# Sequence edits in a 73-residue minibinder against a DUF4105 domain-containing protein

Target, DUF4105 domain-containing protein: MGEIFKKRLLLAILMCSLFPLNAQKKTFLEGYIIEKSGDTIQGLIKDRSQEPFVSLYNKVRFKKIDHSRTRKYGPSDILGYGYHGQNFASVPFREESTFFKFRYYSDIATPKTFLRVIQRSKKLVYYEQLVEDDDSSYLDAVPFFHRPNSNEMVRVTQGIFGLRRKQLKAYFSDCPSLLEEITNPETSIKTVPELYEFCIAHCFK

Starting minibinder: MPWRNPSTRRQFRRYEESAREFLASGNSSPRDVIRALIDEFDDEAIILAFLEYLAEERGEPQYISEFFEVRAE

Co-folded model of the target and the binder:
């Protein structure tokens, strides 16, 4: 390779390095992954496309700051990732449906997916499954509660029809306070986070 | 129209798939679909919204008629 050609190639690489840094920071955001060892590694995260429609990647894109190499991690490769105040965990998660009955399994044999972690305690975790609609330009957030020792999660809401009271009663059958509160027409619980805090306060003795 | 909400529309498509699978089992009728819905959901607002979805989006108004007949039993 000629001396002039090598200099032109080096200059092109340098120019590409300068321009993509700003563009990559707009599409890649500061964040982290949690390796299977438990080590947290800082870098840049991109977990979705945004043009022309929002679509979640099956594998999150990660690269170390000041590095050009992008790595792709699926739910079986890492324990979780996060960026911009959002935190995702790799969690066993599967939907089963039989004649209008929807159940959600989280046993060890269930394939893992990334779920957004909204709140976490030793007794109860509040996840969101992000789901794209076929025709939508946004992601819908479907709320789930999980008791860490349970092989099941409960889906908390049914779209605009509010709480899945029958399923919540069954999942928290050992918590009479919750059963009473979610059937009370004068309940002060208006949101899923408020329901989570109620469960934490009243359901684990 | 409740199914203009994207989450509700996605859920109603899931219910529609479930109804189709139930009917394909061979010994089921529209009335049997209604009984399964009533057994699963204790809120009639959800049931009626779904049956209106079937009537308007799929041209299947017979489920609304069956709902009121089954409920009158």
């Amino acid at each position: 390779m000629g001396e002039i050609f090598k200099k032109r190639l080096l200059l092109a690489i340098l120019m590409c390095s300068l321009f993509p840094l700003n563009a990559q920071k707009k599409t890649f955001l500061e964040g982290y992954i949690i390796e299977k060892s438990g080590d947290t590694i800082q870098g840049l995260i991109k977990d979705r496309s945004q043009e022309p429609f929002v679509s979640l990647y099956n594998k999150v894109r990660f690269k170390k700051i000041d590095h050009s190499r992008t790595r792709k991690y699926g739910p079986s490769d890492i324990l979780g990732y996060g960026y911009h105040g959002q935190n995702f965990a790799s969690v066993p998660f599967r939907e089963e449906s039989t004649f209008f009955k929807f159940r959600y399994y989280s046993d060890i044999a269930t394939p893992k997916t990334f779920l957004r972690v909204i709140q976490r305690s030793k007794k109860l975790v509040y996840y969101e499954q992000l789901v794209e609609d076929d025709d939508s330009s946004y992601l819908d957030a479907v709320p789930f509660f999980h008791r860490p020792n349970s092989n099941e999660m409960v889906r908390v809401t049914q779209g605009i029809f509010g709480l899945r009271r029958k399923q919540l009663k069954a999942y928290f059958s050992d918590c009479p306070s919750l059963l009473e509160e979610i059937t009370n027409p004068e309940t002060s619980i208006k949101t899923v986070p408020e329901l989570y805090e109620f469960c934490i306060a009243h359901c684990f003795k | 129209m409740p199914w203009r909400n994207p989450s509700t529309r996605r859920q109603f498509r899931r219910y529609e798939e479930s109804a189709r699978e139930f009917l394909a089992s061979g010994n089921s009728s529209p009335r049997d679909v209604i009984r399964a819905l009533i057994d699963e959901f204790d809120d009639e607002a959800i049931i009626l919204a779904f049956l209106e979805y079937l009537a308007e989006e799929r041209g299947e108004p017979q489920y609304i008629s069956e709902f009121f007949e089954v409920r009158a039993e």

All structures and outcomes below were computed; whether an edit helped or hurt binding is a model's forecast that no measurement has confirmed.

## Helix 1 facing Asp140 and Arg155

Honestly, the S7H + E40I + F41Q mutant looked like a large step backward in the predictions. In the parent, Ser7 on helix 1 hydrogen-bonded to the target's Asp140. Glu40, at the end of helix 2, lay against the target's Phe100 and Lys101 and hydrogen-bonded to its Gln167, while Phe41 in the next loop only grazed Phe100 and Gln158. The model could not place the mutant reliably, so its new contacts are unknown. One plausible cost was E40I, since isoleucine has neither the charge to suit Lys101 nor a polar group for Gln167. The starting design remained the parent.

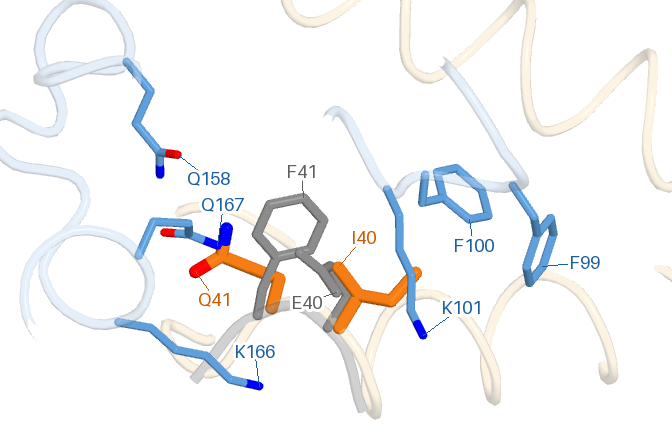
E40I and F41Q beside target residues Phe100, Lys101, Gln158 and Gln167, with the old side chains in gray, the new ones in orange and the target in blue. These views use one predicted model apiece and draw its polar contacts as dashes; the text follows the consensus of the predictions, so the two can differ.

If Q11E were tested, it should come out ahead of the parent, according to the prediction. Gln11, on helix 1, hydrogen-bonded to the target's Arg155; Glu11 formed a salt bridge with the same residue. The likely reason is charge, because a negative side chain suits arginine better than a neutral one. Elsewhere, Asp42 gained a side-chain hydrogen bond to the backbone of the target's Arg165, while Asn5 lost its packing on Ile160 and Arg13 its salt bridge with Asp133. Q11E was carried forward into the new parent.

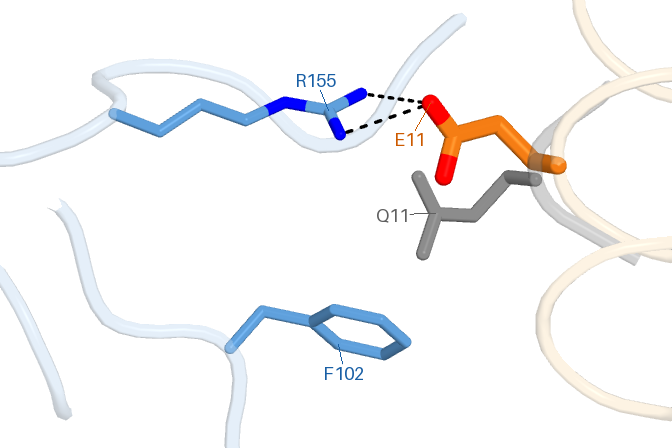
Q11E beside target residues Phe102 and Arg155.

## Helix 1 and helix 3 around the target's phenylalanines

S18W + D43S + I46V in the binder was expected to lower affinity for the target, and by a large margin. Ser18, on helix 1, packed against the target's Phe100 and hydrogen-bonded through its side chain to that residue's backbone. Asp43, in the loop before helix 3, made slight contact with Phe161, and Ile46 on helix 3 lay against Gln158 and Phe161. No trustworthy placement was obtained, so the contacts cannot show which edit did the harm. Tryptophan is far bulkier than serine, and crowding at position 18 is one possibility. The parent was unchanged.

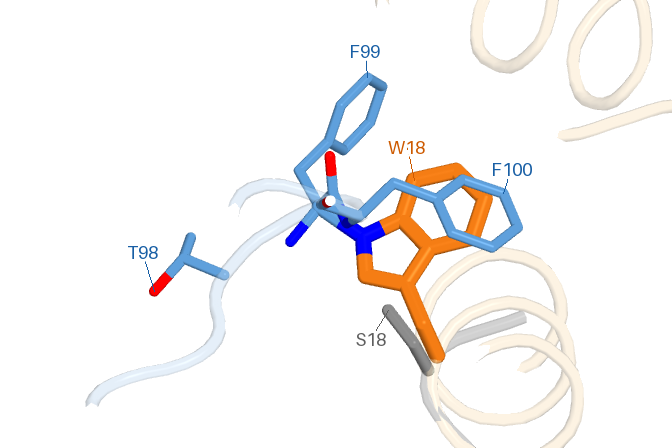
S18W beside target residues Thr98, Phe99 and Phe100.

For the E11M + R14I + D42Q variant, predicted affinity relative to the parent fell sharply. Glu11 had paired with the target's Arg155, Arg14 with its Glu95, and Asp42 had hydrogen-bonded to the backbone of Arg165 and Lys166. Met11 kept only a light touch on Arg155, Ile14 kept the packing on Phe102 but not the salt bridge, and Gln42 held no steady contact. Arg10 picked up a salt bridge with Glu95, but Ser18 lost its hydrogen bond to Phe100, and Glu40 lost its contacts with Arg164 and Gln167. The probable cause was the loss of charged partners, though the three edits cannot be separated. None was kept.

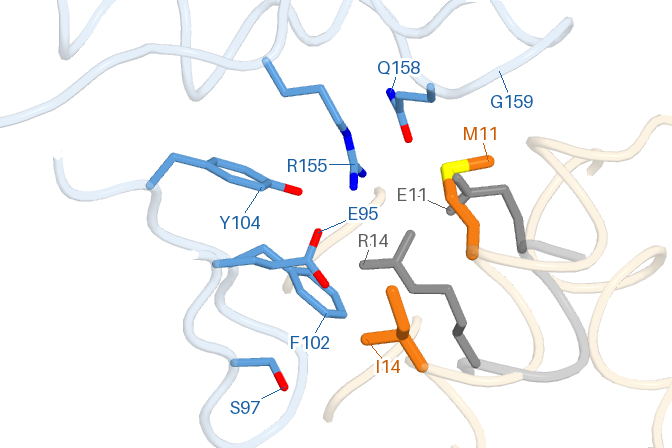
R14I and E11M beside target residues Glu95, Phe102, Arg155 and Gln158.

Honestly, the R14Q + F22W + I46Y mutant looked like a large step backward, as modelled. Gln14 replaced the salt bridge to the target's Glu95 with a hydrogen bond and still covered Phe102. Trp22, toward the end of helix 1, stayed against Phe99 as Phe22 had. Tyr46 kept Ile46's packing on Gln158 and Phe161 and added a hydrogen bond to Gln158. Farther off, Phe12 came away from Phe161 and Ser18 lost its hydrogen bond to Phe100. Losing the positive charge at position 14 may have contributed, but the contacts do not explain so large a drop. The parent stood.

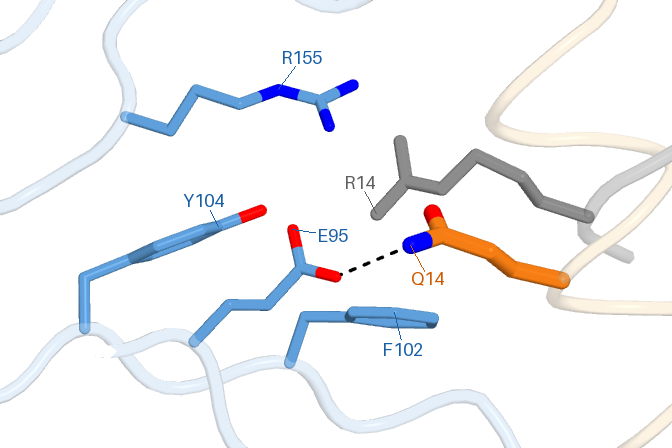
R14Q beside target residues Glu95, Phe102 and Arg155.

If F22L + F41N + I46F were tested, it should come out ahead of the parent, the model predicted. Leu22 stayed against the target's Phe99. Asn41, like Phe41 before it, made only loose contact with Gln158. Phe46 covered the same two residues as Ile46, Gln158 and Phe161. Glu40 exchanged its salt bridge with Arg164 for one with Lys101 and lost its hydrogen bond to Gln167. An aromatic side chain at position 46 may suit Phe161 better, but no single edit was isolated. All three joined Q11E in the new parent.

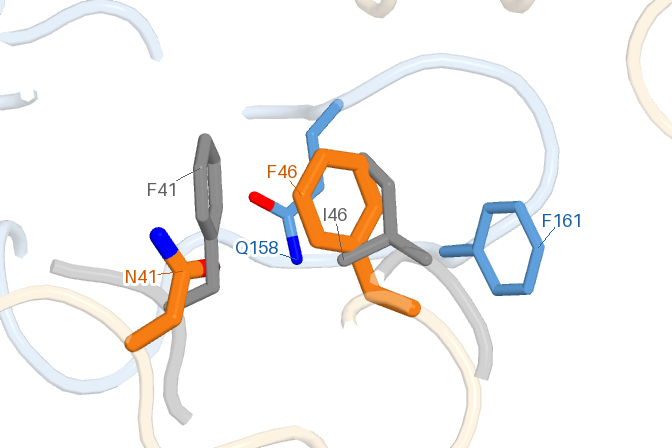
I46F and F41N beside target residues Gln158 and Phe161.

## The end of helix 1 at Phe99

L22I in the binder was expected to lower affinity for the target. Leu22 packed against the target's Phe99; Ile22 did the same and reached Phe100 as well. The contacts therefore do not explain the result. The two side chains match in size and polarity, which leaves their shape as a possible cause. Leu22 was retained.

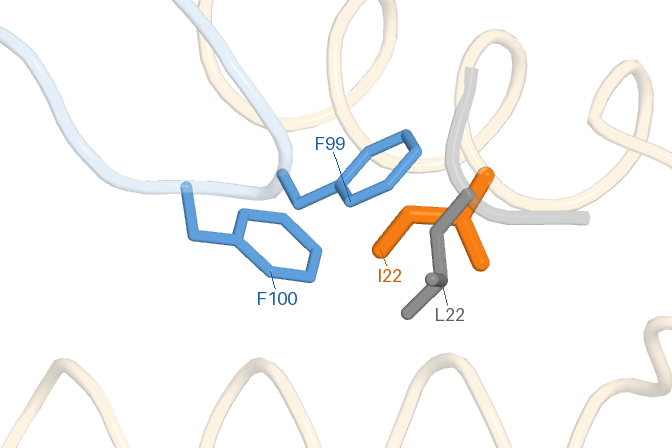
L22I beside target residues Phe99 and Phe100.

For the E21R + A24E + D43N variant, predicted affinity relative to the parent stayed about level. Both Glu21 and Arg21 only skimmed the target's Ser97 and Phe99, and position 24 had no steady partner before or after. Asn43 gained a side-chain hydrogen bond to the backbone of Phe161, with no clear benefit in this combination. The swaps at 21 and 24 probably mattered little because those side chains had so little to act on. The parent was kept as it was.

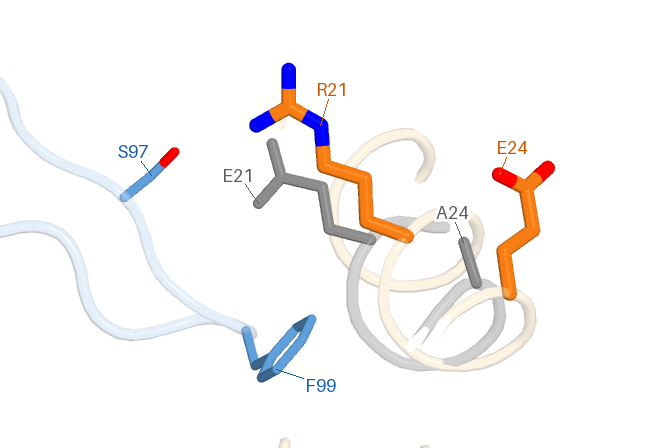
E21R and A24E beside target residues Ser97 and Phe99.

## Helix 1 and the loop beside Phe161

Honestly, the R9G + E11S + A19P mutant looked like a large step backward by the model's estimate. Arg9 had no lasting contact in the parent, Glu11 formed the salt bridge with the target's Arg155, and Ala19 sat against Phe100. The mutant's position on the target could not be predicted with confidence, so the fate of these contacts is unknown. Serine carries no charge to pair with Arg155, which may be part of the cost. None of the edits went forward.

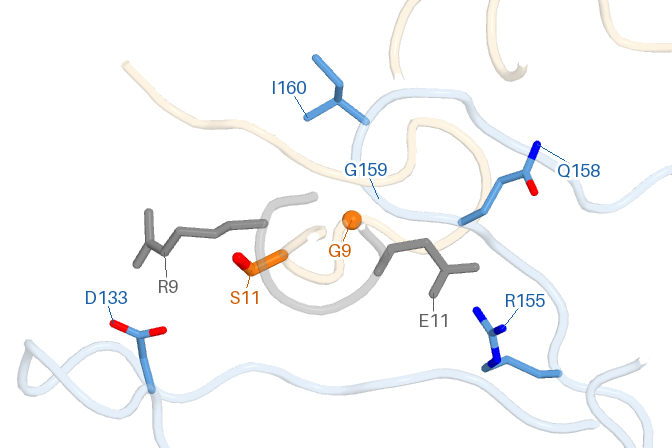
E11S and R9G, laid onto the earlier design's pose, beside target residues Asp133, Arg155 and Gln158.

If T8V + A36V + D43N were tested, it should come out ahead of the parent, again as a prediction. Thr8, on helix 1, had only skimmed the target's Ile160 and Phe161, whereas Val8 packed against both. On helix 2, Val36 kept Ala36's contact with Phe100 and added Phe99. Asn43 hydrogen-bonded through its side chain to the backbone of Phe161 and Leu163. Nearby, Asn41 gained a hydrogen bond to Gln158, and Asp42 one to the backbone of Lys166. Larger nonpolar side chains at 8 and 36 probably suited this greasy surface, although the edits were not tried singly. All three entered the new parent.

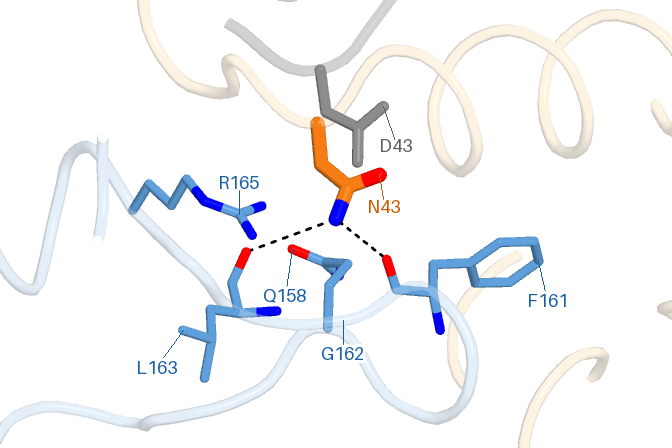
D43N beside target residues Phe161, Gly162 and Leu163.

## The Phe100 and Phe102 strip and its polar rim

Y15I in the binder was expected to lower affinity for the target. Tyr15, midway along helix 1, packed against the target's Phe100 and Phe102 and hydrogen-bonded to Arg164. Ile15 kept the packing but had no polar group for Arg164, a likely reason for the loss. Arg9 also lost a salt bridge with Asp135, and Arg14 its packing on Phe102. Tyr15 stayed.

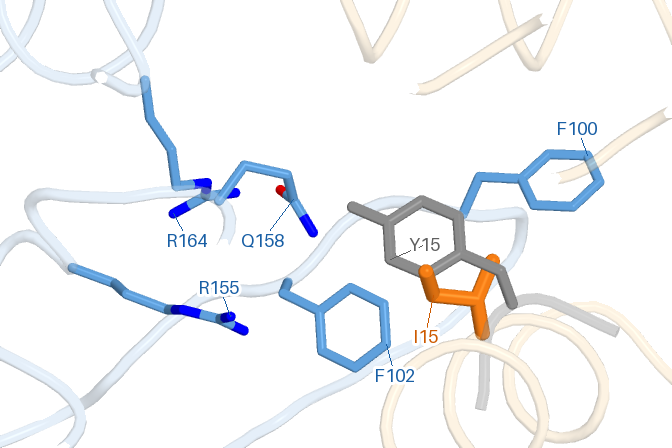
Y15I beside target residues Phe100, Phe102 and Arg164.

For the S7H + R10N + V33L variant, predicted affinity relative to the parent fell. His7 hydrogen-bonded to the target's Asp140, as Ser7 had, and also to Tyr138. Asn10 gave up Arg10's packing on Val131 for a hydrogen bond to Asp140, and Leu33 on helix 2 stayed on Phe100 like Val33. Pro2 lost its contact with Phe161, and Asp42 its hydrogen bond to Lys166. Removing Arg10's positive charge near Asp140 may have hurt, but the gains and losses give no clear answer. The parent was unchanged.

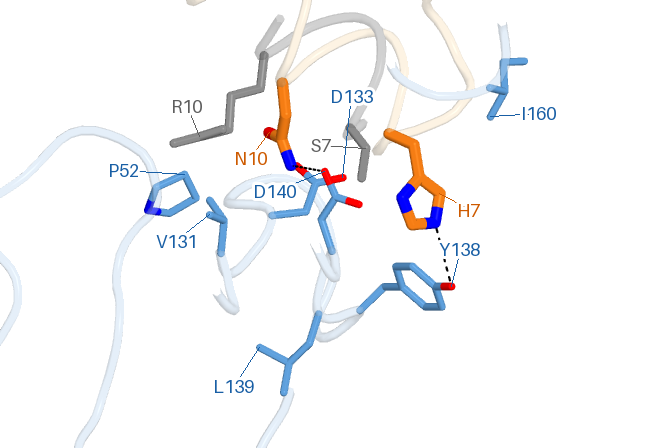
S7H and R10N beside target residues Val131, Tyr138 and Asp140.

Honestly, the E11Q + D39A + N43D mutant looked like a step backward in the computed comparison. Glu11's salt bridge with the target's Arg155 and hydrogen bond to Gln158 gave way to faint contact. Ala39 kept the hydrogen bond that Asp39 had made from its own backbone to Lys166. Asp43 lost Asn43's hydrogen bonds to Phe161 and Leu163. The missing charge at position 11 is a likely contributor, in line with Q11E, but position 43 changed too. None of the three was adopted.

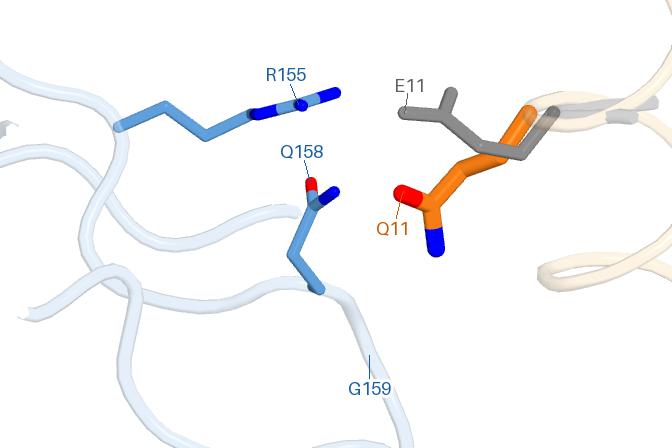
E11Q beside target residues Arg155, Gln158 and Gly159.

## Helix 2 and the opposing face of helix 1

If A19R + V33P + V36E were tested, it should come out well behind the parent, by prediction. Ala19 and Val33 had both packed against the target's Phe100; Arg19 held no steady contact and Pro33 only a weak one. Glu36 stayed on Phe99 but left Phe100. Charged side chains are a poor match for these phenylalanines, which probably accounts for part of the drop. The parent stood.

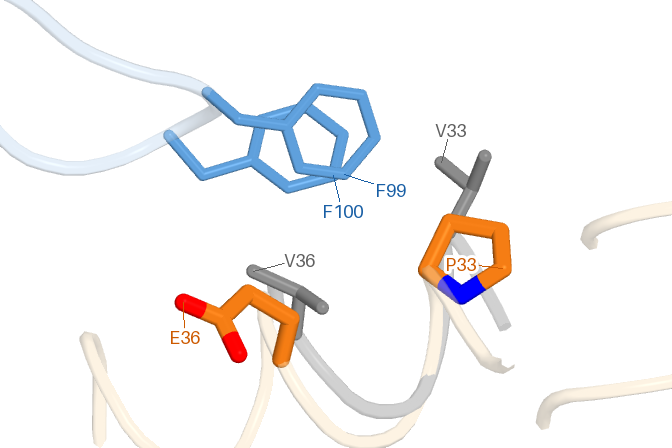
V36E and V33P beside target residues Phe99 and Phe100.

P2E + A19I + L37I in the binder was expected to lower affinity for the target. Glu2, near the start of the chain, still lay against the target's Phe161, and Ile19 and Ile37 both remained on Phe100. Phe12 lost its packing on Phe161, while Ser18 gained some on Phe99. These modest shifts do not settle the cause, though the extra bulk at position 19 may have been unwelcome. No edit was carried forward.

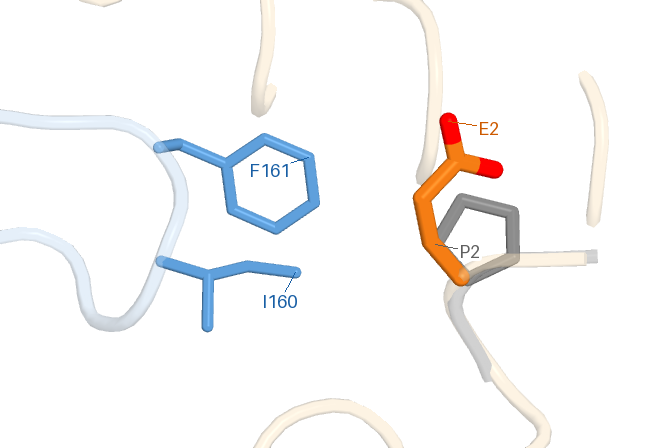
P2E beside target residues Ile160 and Phe161.

For the D39Q variant, predicted affinity relative to the parent stayed about level. Position 39, on helix 2, hydrogen-bonded to the target's Lys166 through the binder's backbone, and Gln39 preserved that bond. This probably explains why the side chain mattered little, even though Ser25 lost contact with Phe99 and Asp42 its hydrogen bond to Lys166. Asp39 was retained.

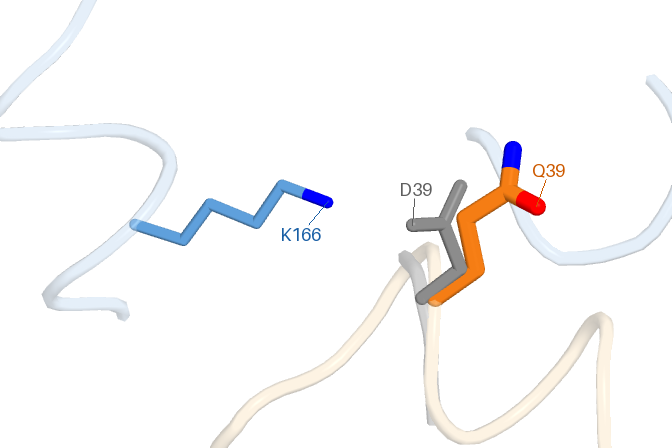
D39Q beside target residue Lys166.

Honestly, the P6M + S18Y + L37W mutant looked like a large step backward, as predicted. Met6 lost Pro6's contact with the target's Asp133. Tyr18 gave up Ser18's hydrogen bond to the backbone of Phe100 for one to Ser97, and spread over Ser97, Phe100 and Phe102. Trp37 stayed on Phe100. Arg9 lost its salt bridge with Asp135, and Arg14 its packing on Phe102. Tyrosine's bulk may have disturbed its neighbors, but the edits cannot be told apart. The parent was unchanged.

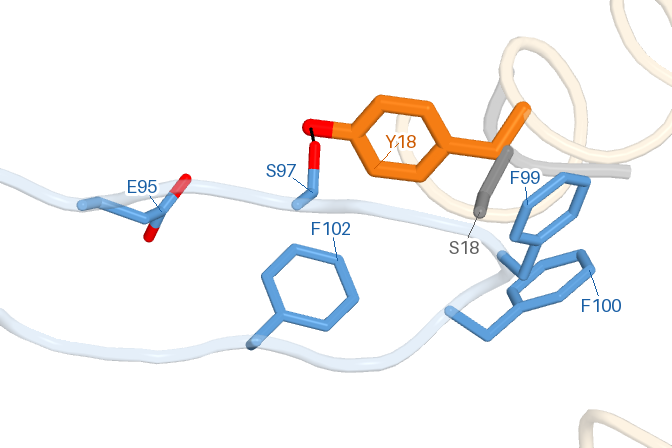
S18Y beside target residues Ser97, Phe99, Phe100 and Phe102.

## The whole interface

The best design overall was the parent formed by T8V + A36V + D43N, which also carried Q11E, F22L, F41N and I46F. It was predicted to bind far better than the starting minibinder, and the model placed it confidently.

Best design: MPWRNPSVRREFRRYEESARELLASGNSSPRDVIRVLIDENDNEAFILAFLEYLAEERGEPQYISEFFEVRAE

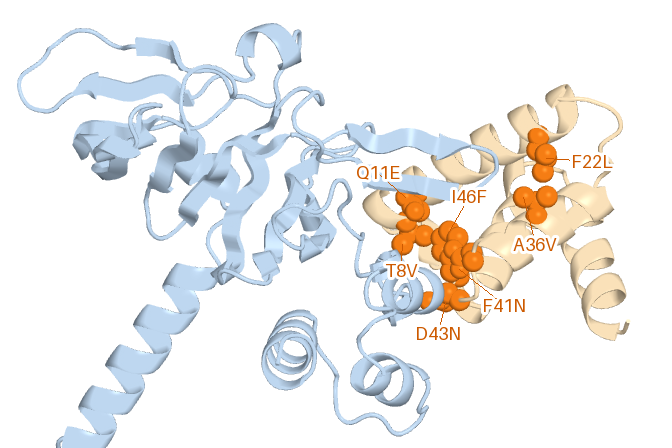
The whole complex, with the target in pale blue, the binder in pale orange and the side chains that differ from the start shown as orange spheres.

## What this target wants from a binder

The predictions favor a nonpolar surface over the target's Phe99, Phe100, Phe102 and Phe161, bordered by well-placed charges. The clearest lessons come from edits made alone. Position 11 wants a negative side chain for Arg155: Q11E helped, and every mutant that removed Glu11 fell behind. Position 15 wants tyrosine, which combines packing with a polar contact, and position 22 favors leucine over isoleucine. Position 39 accepted glutamine in place of aspartate.

Other lessons rest on combined edits and are less certain. Valine at 8 and 36, phenylalanine at 46 and asparagine at 43 all arrived in improved mutants. Arg14, facing Glu95, is probably best left charged. Small residues seem to suit positions 18 and 19, since every larger replacement there appeared in a losing mutant.

The predictions advise against placing charge over the phenylalanines, neutralizing the partners of Arg155 and Glu95, or adding bulk where helix 1 lies close to Phe100. They also warn against counting contacts: S7H gained a hydrogen bond and L22I gained packing, yet both mutants were predicted to be worse.